A binder for this site on the tail fiber assembly protein from Enterobacterales faces mixed chemistry. Exposed aromatic and aliphatic side chains lie among acidic residues and loops with open backbone groups. Covering the greasy parts releases water, but any polar group buried along with them needs a new hydrogen-bonding partner.

The target sequence is: MIHLKNFTEYTPVSKENAELNTEFSALFLRSQDGVDWYDAQTRFEPGTMKIVYDNSNVIVGYSTDVSTLVPYGCSVVEMSLSMIPETLTDDNTWQFIDGEIIPRLYSQEEQIAKAECEKLSRLSHATSAIAPLQDAVDLDMATENETVLLLEWKKYRVLLNRVDTSKPEWPTPPGTSKPLEIVWPEVPDNVA

The starting design is a 63-residue minibinder: PRLYKELGVTKEQIEKIKRVVEYAKGKDDPEVVLQRALTREFPRKQKKLLSRLVKALVREINQ

Backbone model:
């Protein structure tokens, strides 16, 4: 099992590689042990999975084909396909810890940040939906459906602003990460 | 050409690709040369498309 840790960019010293680096802004990555990423690719078996994980052990990429991976700021580990969960997804919801792939555990700070990001996204969506409807009302051009929909979006935005994402109650012991459960107001339906 | 559209390459990127291909023609491993030179041009999410482009360019070099 090949495991190369902490790839960082480096400036090559050979004449040919230095020319490529300066002339074309070519990328040169090496592990903390000094192994160049493109030289290391030949070491991997073709029938294994290659897992890329970051400094927080979050899996940020994987493939059986190493040529599709660029482990900038990351580590790479080779694993037998039998050790790969069938449910593995490439959406930052998995971690590589102690030789195993497990579902990601989120810190309290991370869960709060995710909730805040979701709130801002929903607020932005609501604002974008409201703007043209408000214009139609302001210009006395709104249909009955547009007037109703405007009120529903404004109600949604009011309820969104009231959602508290900063201090959720945690029923689990300290240091245990569970998904933050926030009840979001229901997004208005575009039917009426 | 189809890969260029899928990758959203700019005119500047096309010119860089042409220069890198000419440089790579004289090298022992043109695939690695192309990968190193082009990786920064595209975001991580496009690396599969980039890998396909590089392989296509290597085939053109070997003609």
């Amino acid at each position: 099992m090949i495991h190369l840790k902490n790839f960082t960019e480096y400036t090559p010293v050979s004449k040919e590689n230095a020319e490529l680096n300066t002339e074309f802004s070519a990328l040169f990555l090496r592990s903390q042990d000094g192994v160049d990423w493109y030289d290391a690719q030949t070491r991997f078996e073709p029938g294994t999975m290659k897992i890329v994980y970051d400094n927080s052990n979050v899996i940020v990429g994987y493939s059986t084909d190493v040529s599709t991976l660029v482990p900038y700021g990351c580590s790479v580990v080779e694993m037998s396909l039998s050790m790969i969960p069938e449910t593995l997804t490439d959406d930052n919801t998995w971690q590589f810890i102690d030789g195993e792939i497990i579902p990601r555990l989120y810190s309290q700070e991370e869960q709060i940040a995710k909730a805040e990001c979701e709130k801002l996204s929903r607020l932005s969506h609501a604002t974008s939906a409201i703007a043209p409807l408000q214009d139609a009302v302001d210009l006395d051009m709104a249909t009955e459906n547009e007037t109703v929909l405007l009120l529903e979006w404004k109600k949604y935005r009011v309820l969104l602003n009231r959602v508290d994402t900063s201090k959720p109650e945690w029923p689990t012991p300290p240091g245990t990460s569970k998904p933050l459960e926030i009840v979001w107001p229901e997004v208005p339906d575009n039917v009426a | 050409p189809r890969l260029y559209k899928e990758l959203g390459v700019t005119k500047e990127q096309i010119e860089k690709i042409k220069r890198v291909v000419e440089y790579a023609k004289g090298k022992d491993d043109p695939e690695v040369v192309l990968q190193r030179a082009l990786t920064r041009e595209f975001p991580r999410k496009q690396k599969k498309l980039l890998s396909r482009l590089v392989k296509a360019l290597v085939r053109e070099i070997n003609q």

Every structure and outcome here is a computed view of the interface, not a laboratory result.

At the start, the binder's helix 2 gathers Lys16, Arg19, Val20 and Tyr23 around target Phe24. Helix 3 lies across target Leu20, Leu27 and Tyr38, while the following loop and helix 4 meet the target stretch from Ser67 to Tyr72. Each variant is built on the running best, initially this starting design.

Once R36Y and T39V are introduced in helix 3, the predicted interaction with the target weakens. Binder Arg36 ordinarily rests against target Leu20, Phe28 and Tyr38 and forms a salt bridge with target Asp36, while binder Thr39 hydrogen-bonds to that same Tyr38. The edits remove a charge and the threonine hydroxyl, a plausible cost, but the variant cannot be placed reliably enough to show new contacts.

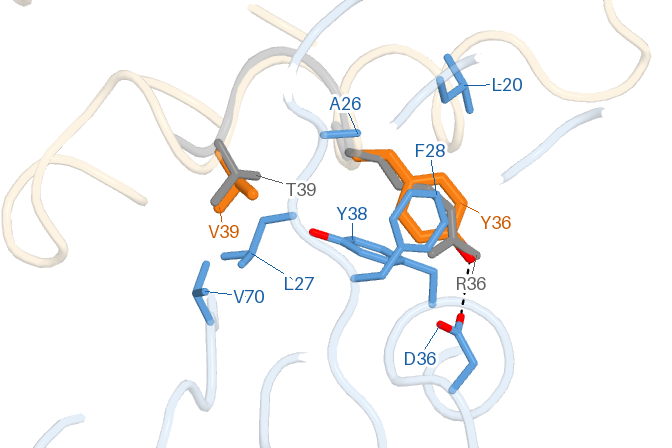
R36Y and T39V near target Leu27, Asp36 and Tyr38, with old side chains gray, new ones orange and target residues blue. In every panel, a dashed line is a polar contact in that particular model; the text follows the consensus of the predictions, so the two can differ.

Relative to the running best, Q35M with R36Y makes the modelled interaction weaker. Binder Met35 leans on target Tyr38 as the glutamine does. Binder Tyr36 keeps the arginine's packing partners and its backbone bond to target Leu27, but offers target Asp36 a neutral hydrogen bond in place of a salt bridge. This suggests that filling the space cannot replace the charge.

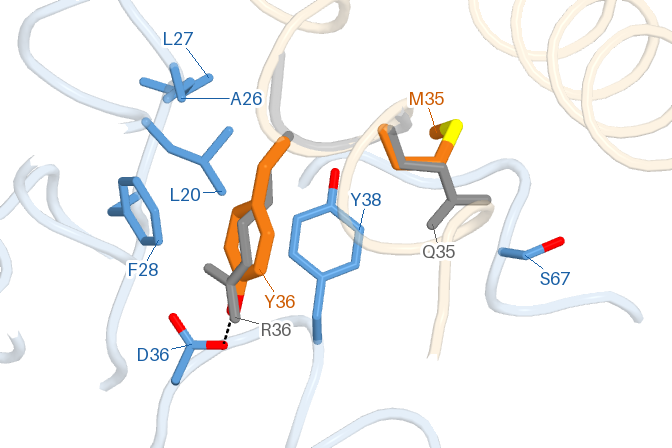
R36Y and Q35M beside target Leu20, Phe28, Asp36 and Tyr38.

Engagement of the target by the variant with Q35M and K47D is predicted to intensify greatly, and it becomes the running best. Binder Met35 still meets target Tyr38, and Asp47 in helix 4 meets target Val70, as the lysine does. The changes lie nearby: binder Arg44 gains contact with target Val60, and binder Lys48 leaves target Thr68 to bond with the backbone of target Tyr62. Binder Thr39 and Ser51 each lose a hydrogen bond. Reversing a charge in this basic stretch may help it settle differently, although neither edit is tested alone.

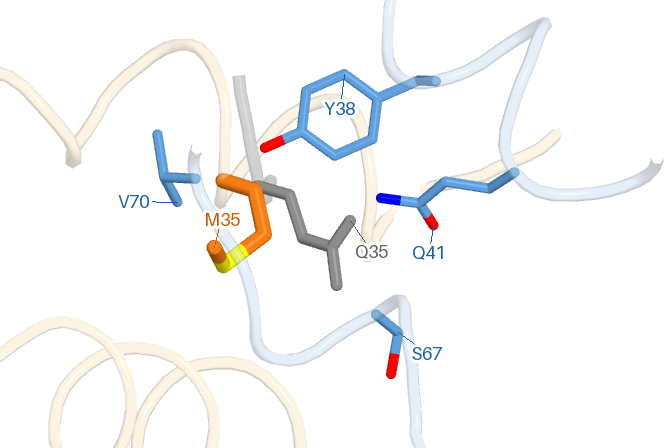
Q35M with target Tyr38, Gln41, Ser67 and Val70.

With P43L and K55R, the binder is expected to be far looser than the running best. In the binder's loop, Leu43 only grazes target Leu27, where proline has no steady partner. Arg55 in helix 4 keeps the lysine's hydrogen bond to target Ser67 and adds a salt bridge to target Asp65. However, binder Arg44 loses its contacts with target Val60, Val70 and Tyr72, perhaps because the rigid proline is needed to aim it.

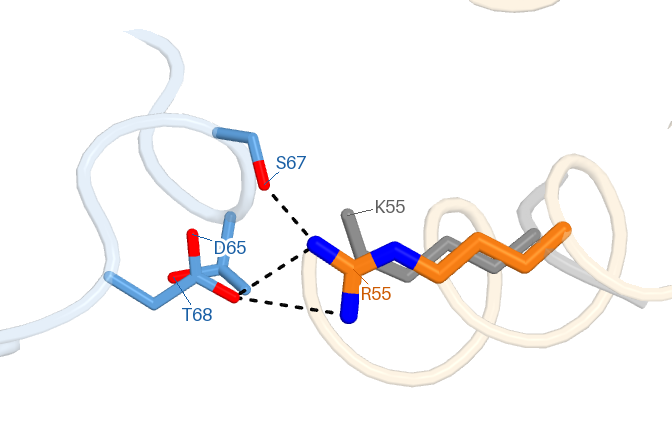
K55R alongside target Asp65, Ser67 and Thr68.

Provided K16E and R44E are present, the binder's computed hold loosens. Binder Lys16 lies against target Phe24 and bonds to its backbone, whereas glutamate hardly reaches it. Binder Glu44 merely brushes target Tyr72, giving up the arginine's bonds to the backbone of target Val70 and Tyr72. Charged glutamate side chains cannot donate hydrogen bonds to carbonyls, which could explain both losses.

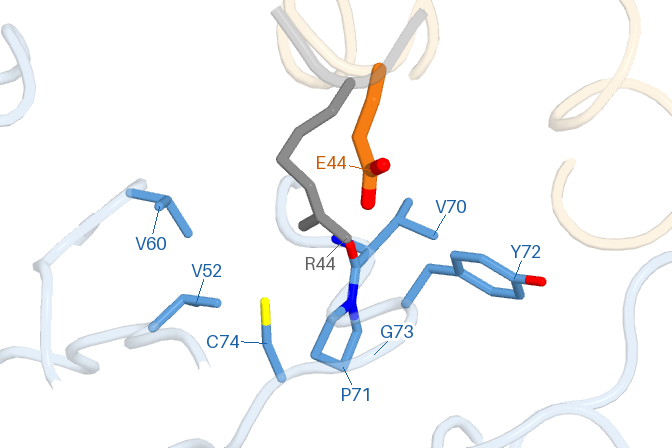
R44E near target Val60, Val70 and Tyr72.

Once V20A and R44P are introduced, the modelled interaction weakens. The smaller Ala20 in helix 2 still touches target Phe24, but binder Pro44 has no lasting contact with the target. Proline lacks both the reach and the donor groups of arginine, a likely source of the decline, though the alanine may contribute.

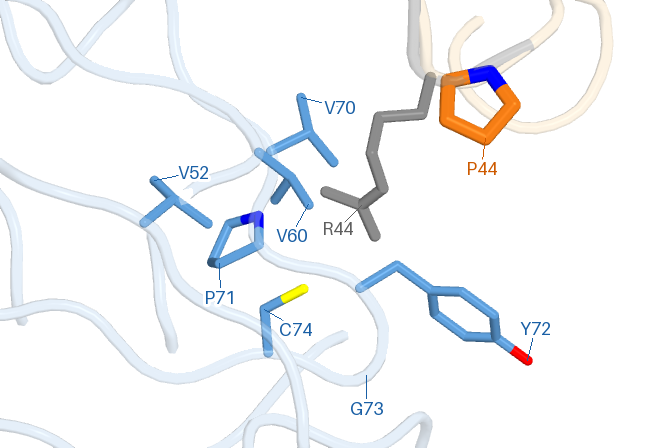
R44P with target Val60 and the stretch from Val70 to Cys74.

Relative to the running best, R19W with V32L makes the predicted interaction much weaker. Binder position 19 contacts target Phe24 before and after, just as position 32 in helix 3 stays on target Tyr38. Extra hydrophobic bulk finds no new partners, and the contacts do not explain so large a drop.

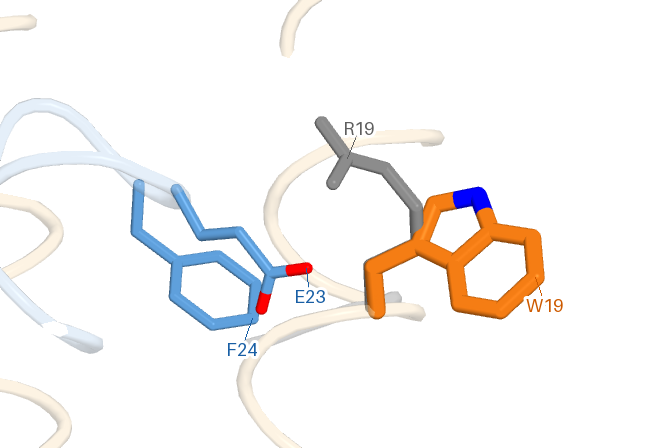
R19W next to target Glu23 and Phe24.

Engagement by the variant with A37D and K48Q is predicted to wane sharply, and no dependable bound arrangement emerges. In the running best, Ala37 in helix 3 sits just within reach of target Leu20, Phe24, Ser25 and Ala26, so aspartate may force a charge into a tight, largely nonpolar space. Replacing binder Lys48 also puts its bond to target Tyr62 at risk, and this variant cannot separate the two effects.

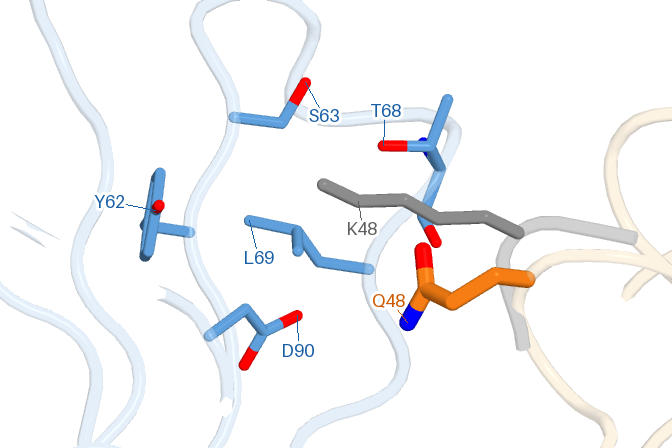
K48Q laid onto the earlier design's pose, near target Tyr62, Ser63 and Thr68.

With P1S and T39S, the binder is expected to be tighter than the running best, and both edits are carried forward. The binder's first residue has no steady target contact in either form. Ser39 in helix 3 sheds a methyl group but stays against target Leu27, and binder Asp47 gains a hydrogen bond to the backbone of target Val70. A small local adjustment is possible, but the cause of the gain is uncertain.

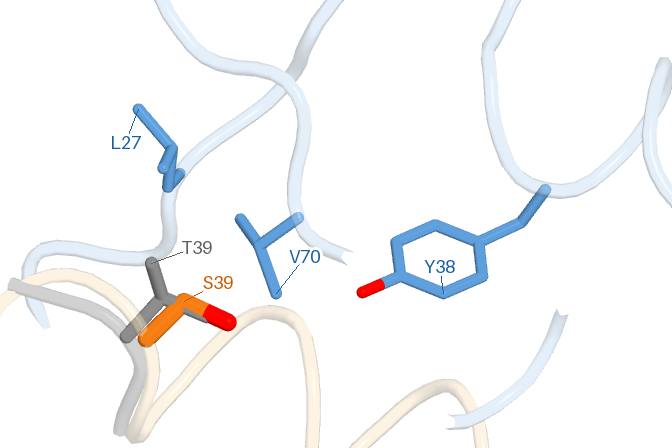
T39S among target Leu27, Tyr38 and Val70.

Provided M35Y and D47Y are present, the modelled hold loosens. Binder Tyr35 retains contact with target Tyr38 and adds a bond to the backbone of target Ser67. Binder Tyr47 still touches target Val70 but lacks the aspartate's hydrogen bond. Binder Ser39 also parts from target Leu27, and binder Lys48 loses its bond to target Tyr62, suggesting that the large rings fit at their neighbors' expense.

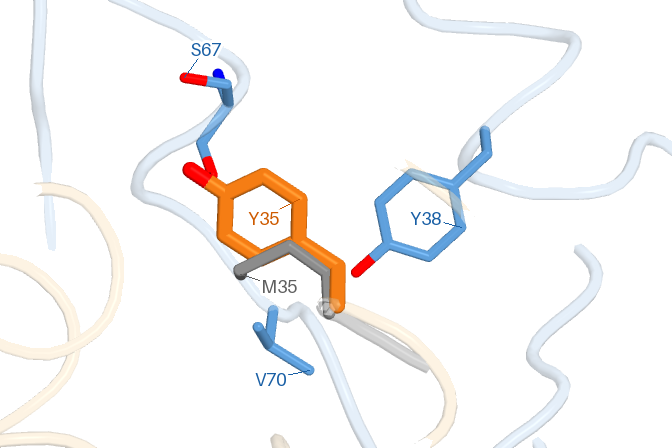
M35Y beside target Tyr38, Ser67 and Val70.

Once R19I and K48Q are introduced, the predicted interaction persists essentially unaltered, and the running best stays. Binder Ile19 takes over the arginine's contact with target Phe24, while binder Gln48 trades the bond to target Tyr62 for one to target Thr68. Since K48Q is tolerated here, A37D becomes the likelier cause of the earlier sharp decline.

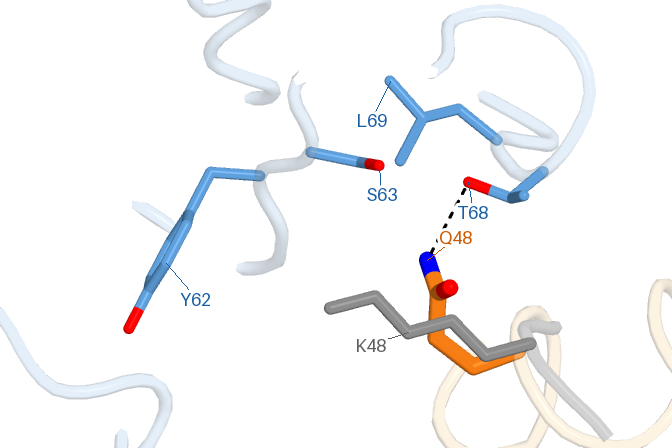
K48Q with target Tyr62, Ser63, Thr68 and Leu69.

Relative to the running best, Y23N with K55P makes the computed interaction far weaker, leaving the binder's placement uncertain. Binder Tyr23 normally covers target Leu20 and Phe24 and hydrogen-bonds to target Glu19, a span that asparagine is probably too short to match. Proline at binder position 55 removes the amine that bonds to target Ser67 and may distort helix 4. Either edit could be responsible.

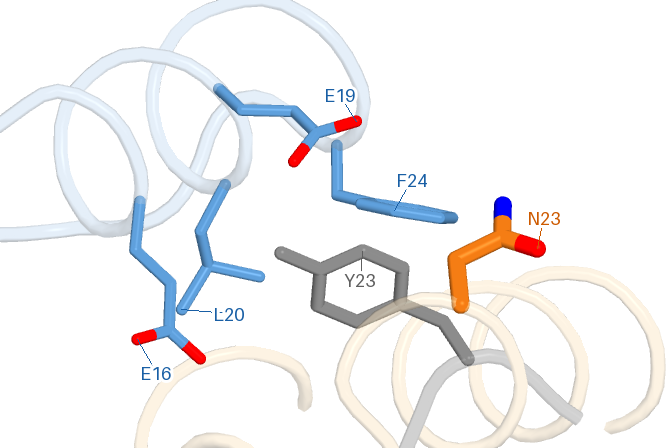
Y23N laid onto the earlier design's pose, near target Glu19, Leu20 and Phe24.

Engagement by the variant with R19F and D47P is predicted to wane. Binder Phe19 only skims target Phe24, where arginine makes a steady contact, and binder Tyr23 loses touch with target Glu19. Binder Pro47 remains against target Val70 without the hydrogen bond, while binder Arg44 slips off target Val60. Both regions appear disturbed, and placing two aromatic rings close together does not ensure that they stack.

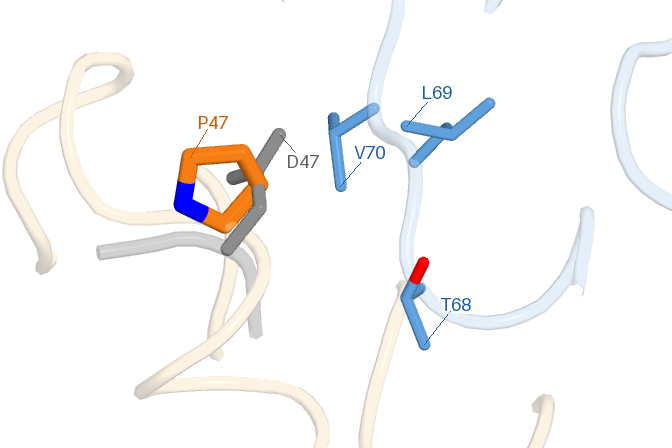
D47P alongside target Thr68, Leu69 and Val70.

With V33T and S39T, predicted binding is about on par with the running best, so neither edit is kept. Thr33 in helix 3 resembles valine in shape and preserves the contact with target Leu20. The restored binder Thr39 touches target Val70 as well as Leu27, while binder Asp47 loses its bond to the target backbone. That bond alone therefore seems insufficient to explain the earlier gain with P1S and T39S.

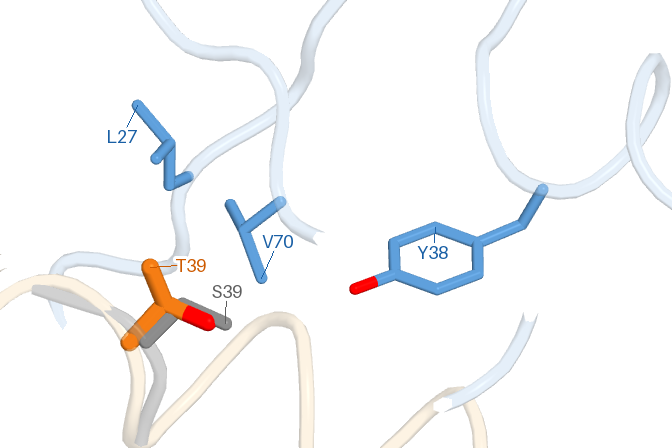
S39T near target Leu27, Tyr38 and Val70.

Provided R44K and K55D are present, the binder's hold is expected to loosen. Binder Lys44 touches target Tyr72 and bonds to its backbone, but misses the arginine's contacts with target Val60 and Val70. Binder Asp55 gives up the bond to target Ser67 and may be repelled by target Asp65. Positive charge alone seems unable to reproduce the contacts of arginine's broad guanidinium group, though the cost may be shared between the edits.

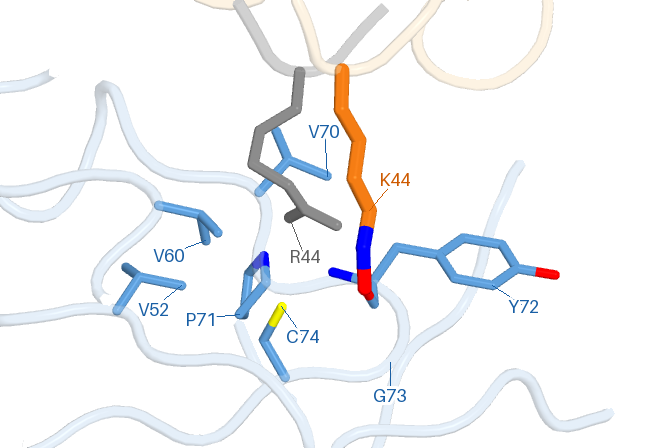
R44K beside target Val60, Val70 and Tyr72.

The best design overall carries P1S, Q35M, T39S and K47D, and is predicted to bind far better than the start, with a confidently modelled interface. Its sequence is: SRLYKELGVTKEQIEKIKRVVEYAKGKDDPEVVLMRALSREFPRKQDKLLSRLVKALVREINQ

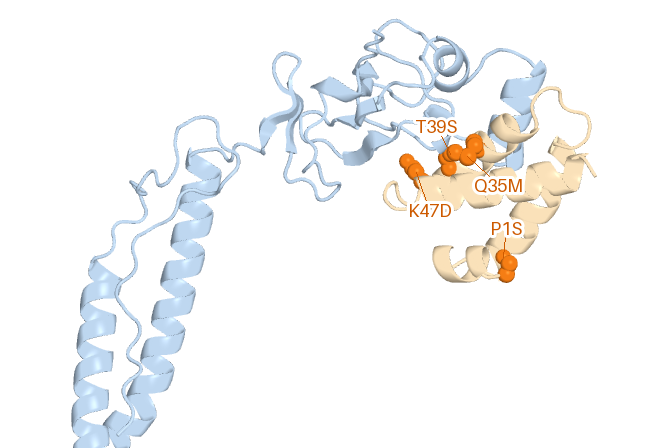
The final complex, with the target pale blue, the binder pale orange and side chains that differ from the start as orange spheres.

The predictions favor a binder that covers the target's hydrophobic residues while supplying partners for its acids and exposed backbone. On helix 2, that means Tyr23 spanning target Glu19, Leu20 and Phe24, supported by binder Lys16 and Val20, with arginine or isoleucine at position 19. On helix 3, it means Arg36 and Arg40 pairing with target Asp36 and Glu9 respectively, binder Val32 and Met35 against target Tyr38, and small side chains at binder positions 37 and 39. In the loop, the favored pair is Pro43 and Arg44, with the arginine bonding to the backbone of target Val70 and Tyr72. Helix 4 fares best with Asp47 and hydrogen-bond donors at positions 48 and 55.

Because the edits come in pairs, the warnings are inferences. The predictions lean against replacing binder Arg36, Arg44 or Tyr23, putting a charge at position 37, introducing proline into helix 4, and adding aromatic bulk at positions 19, 35 or 47.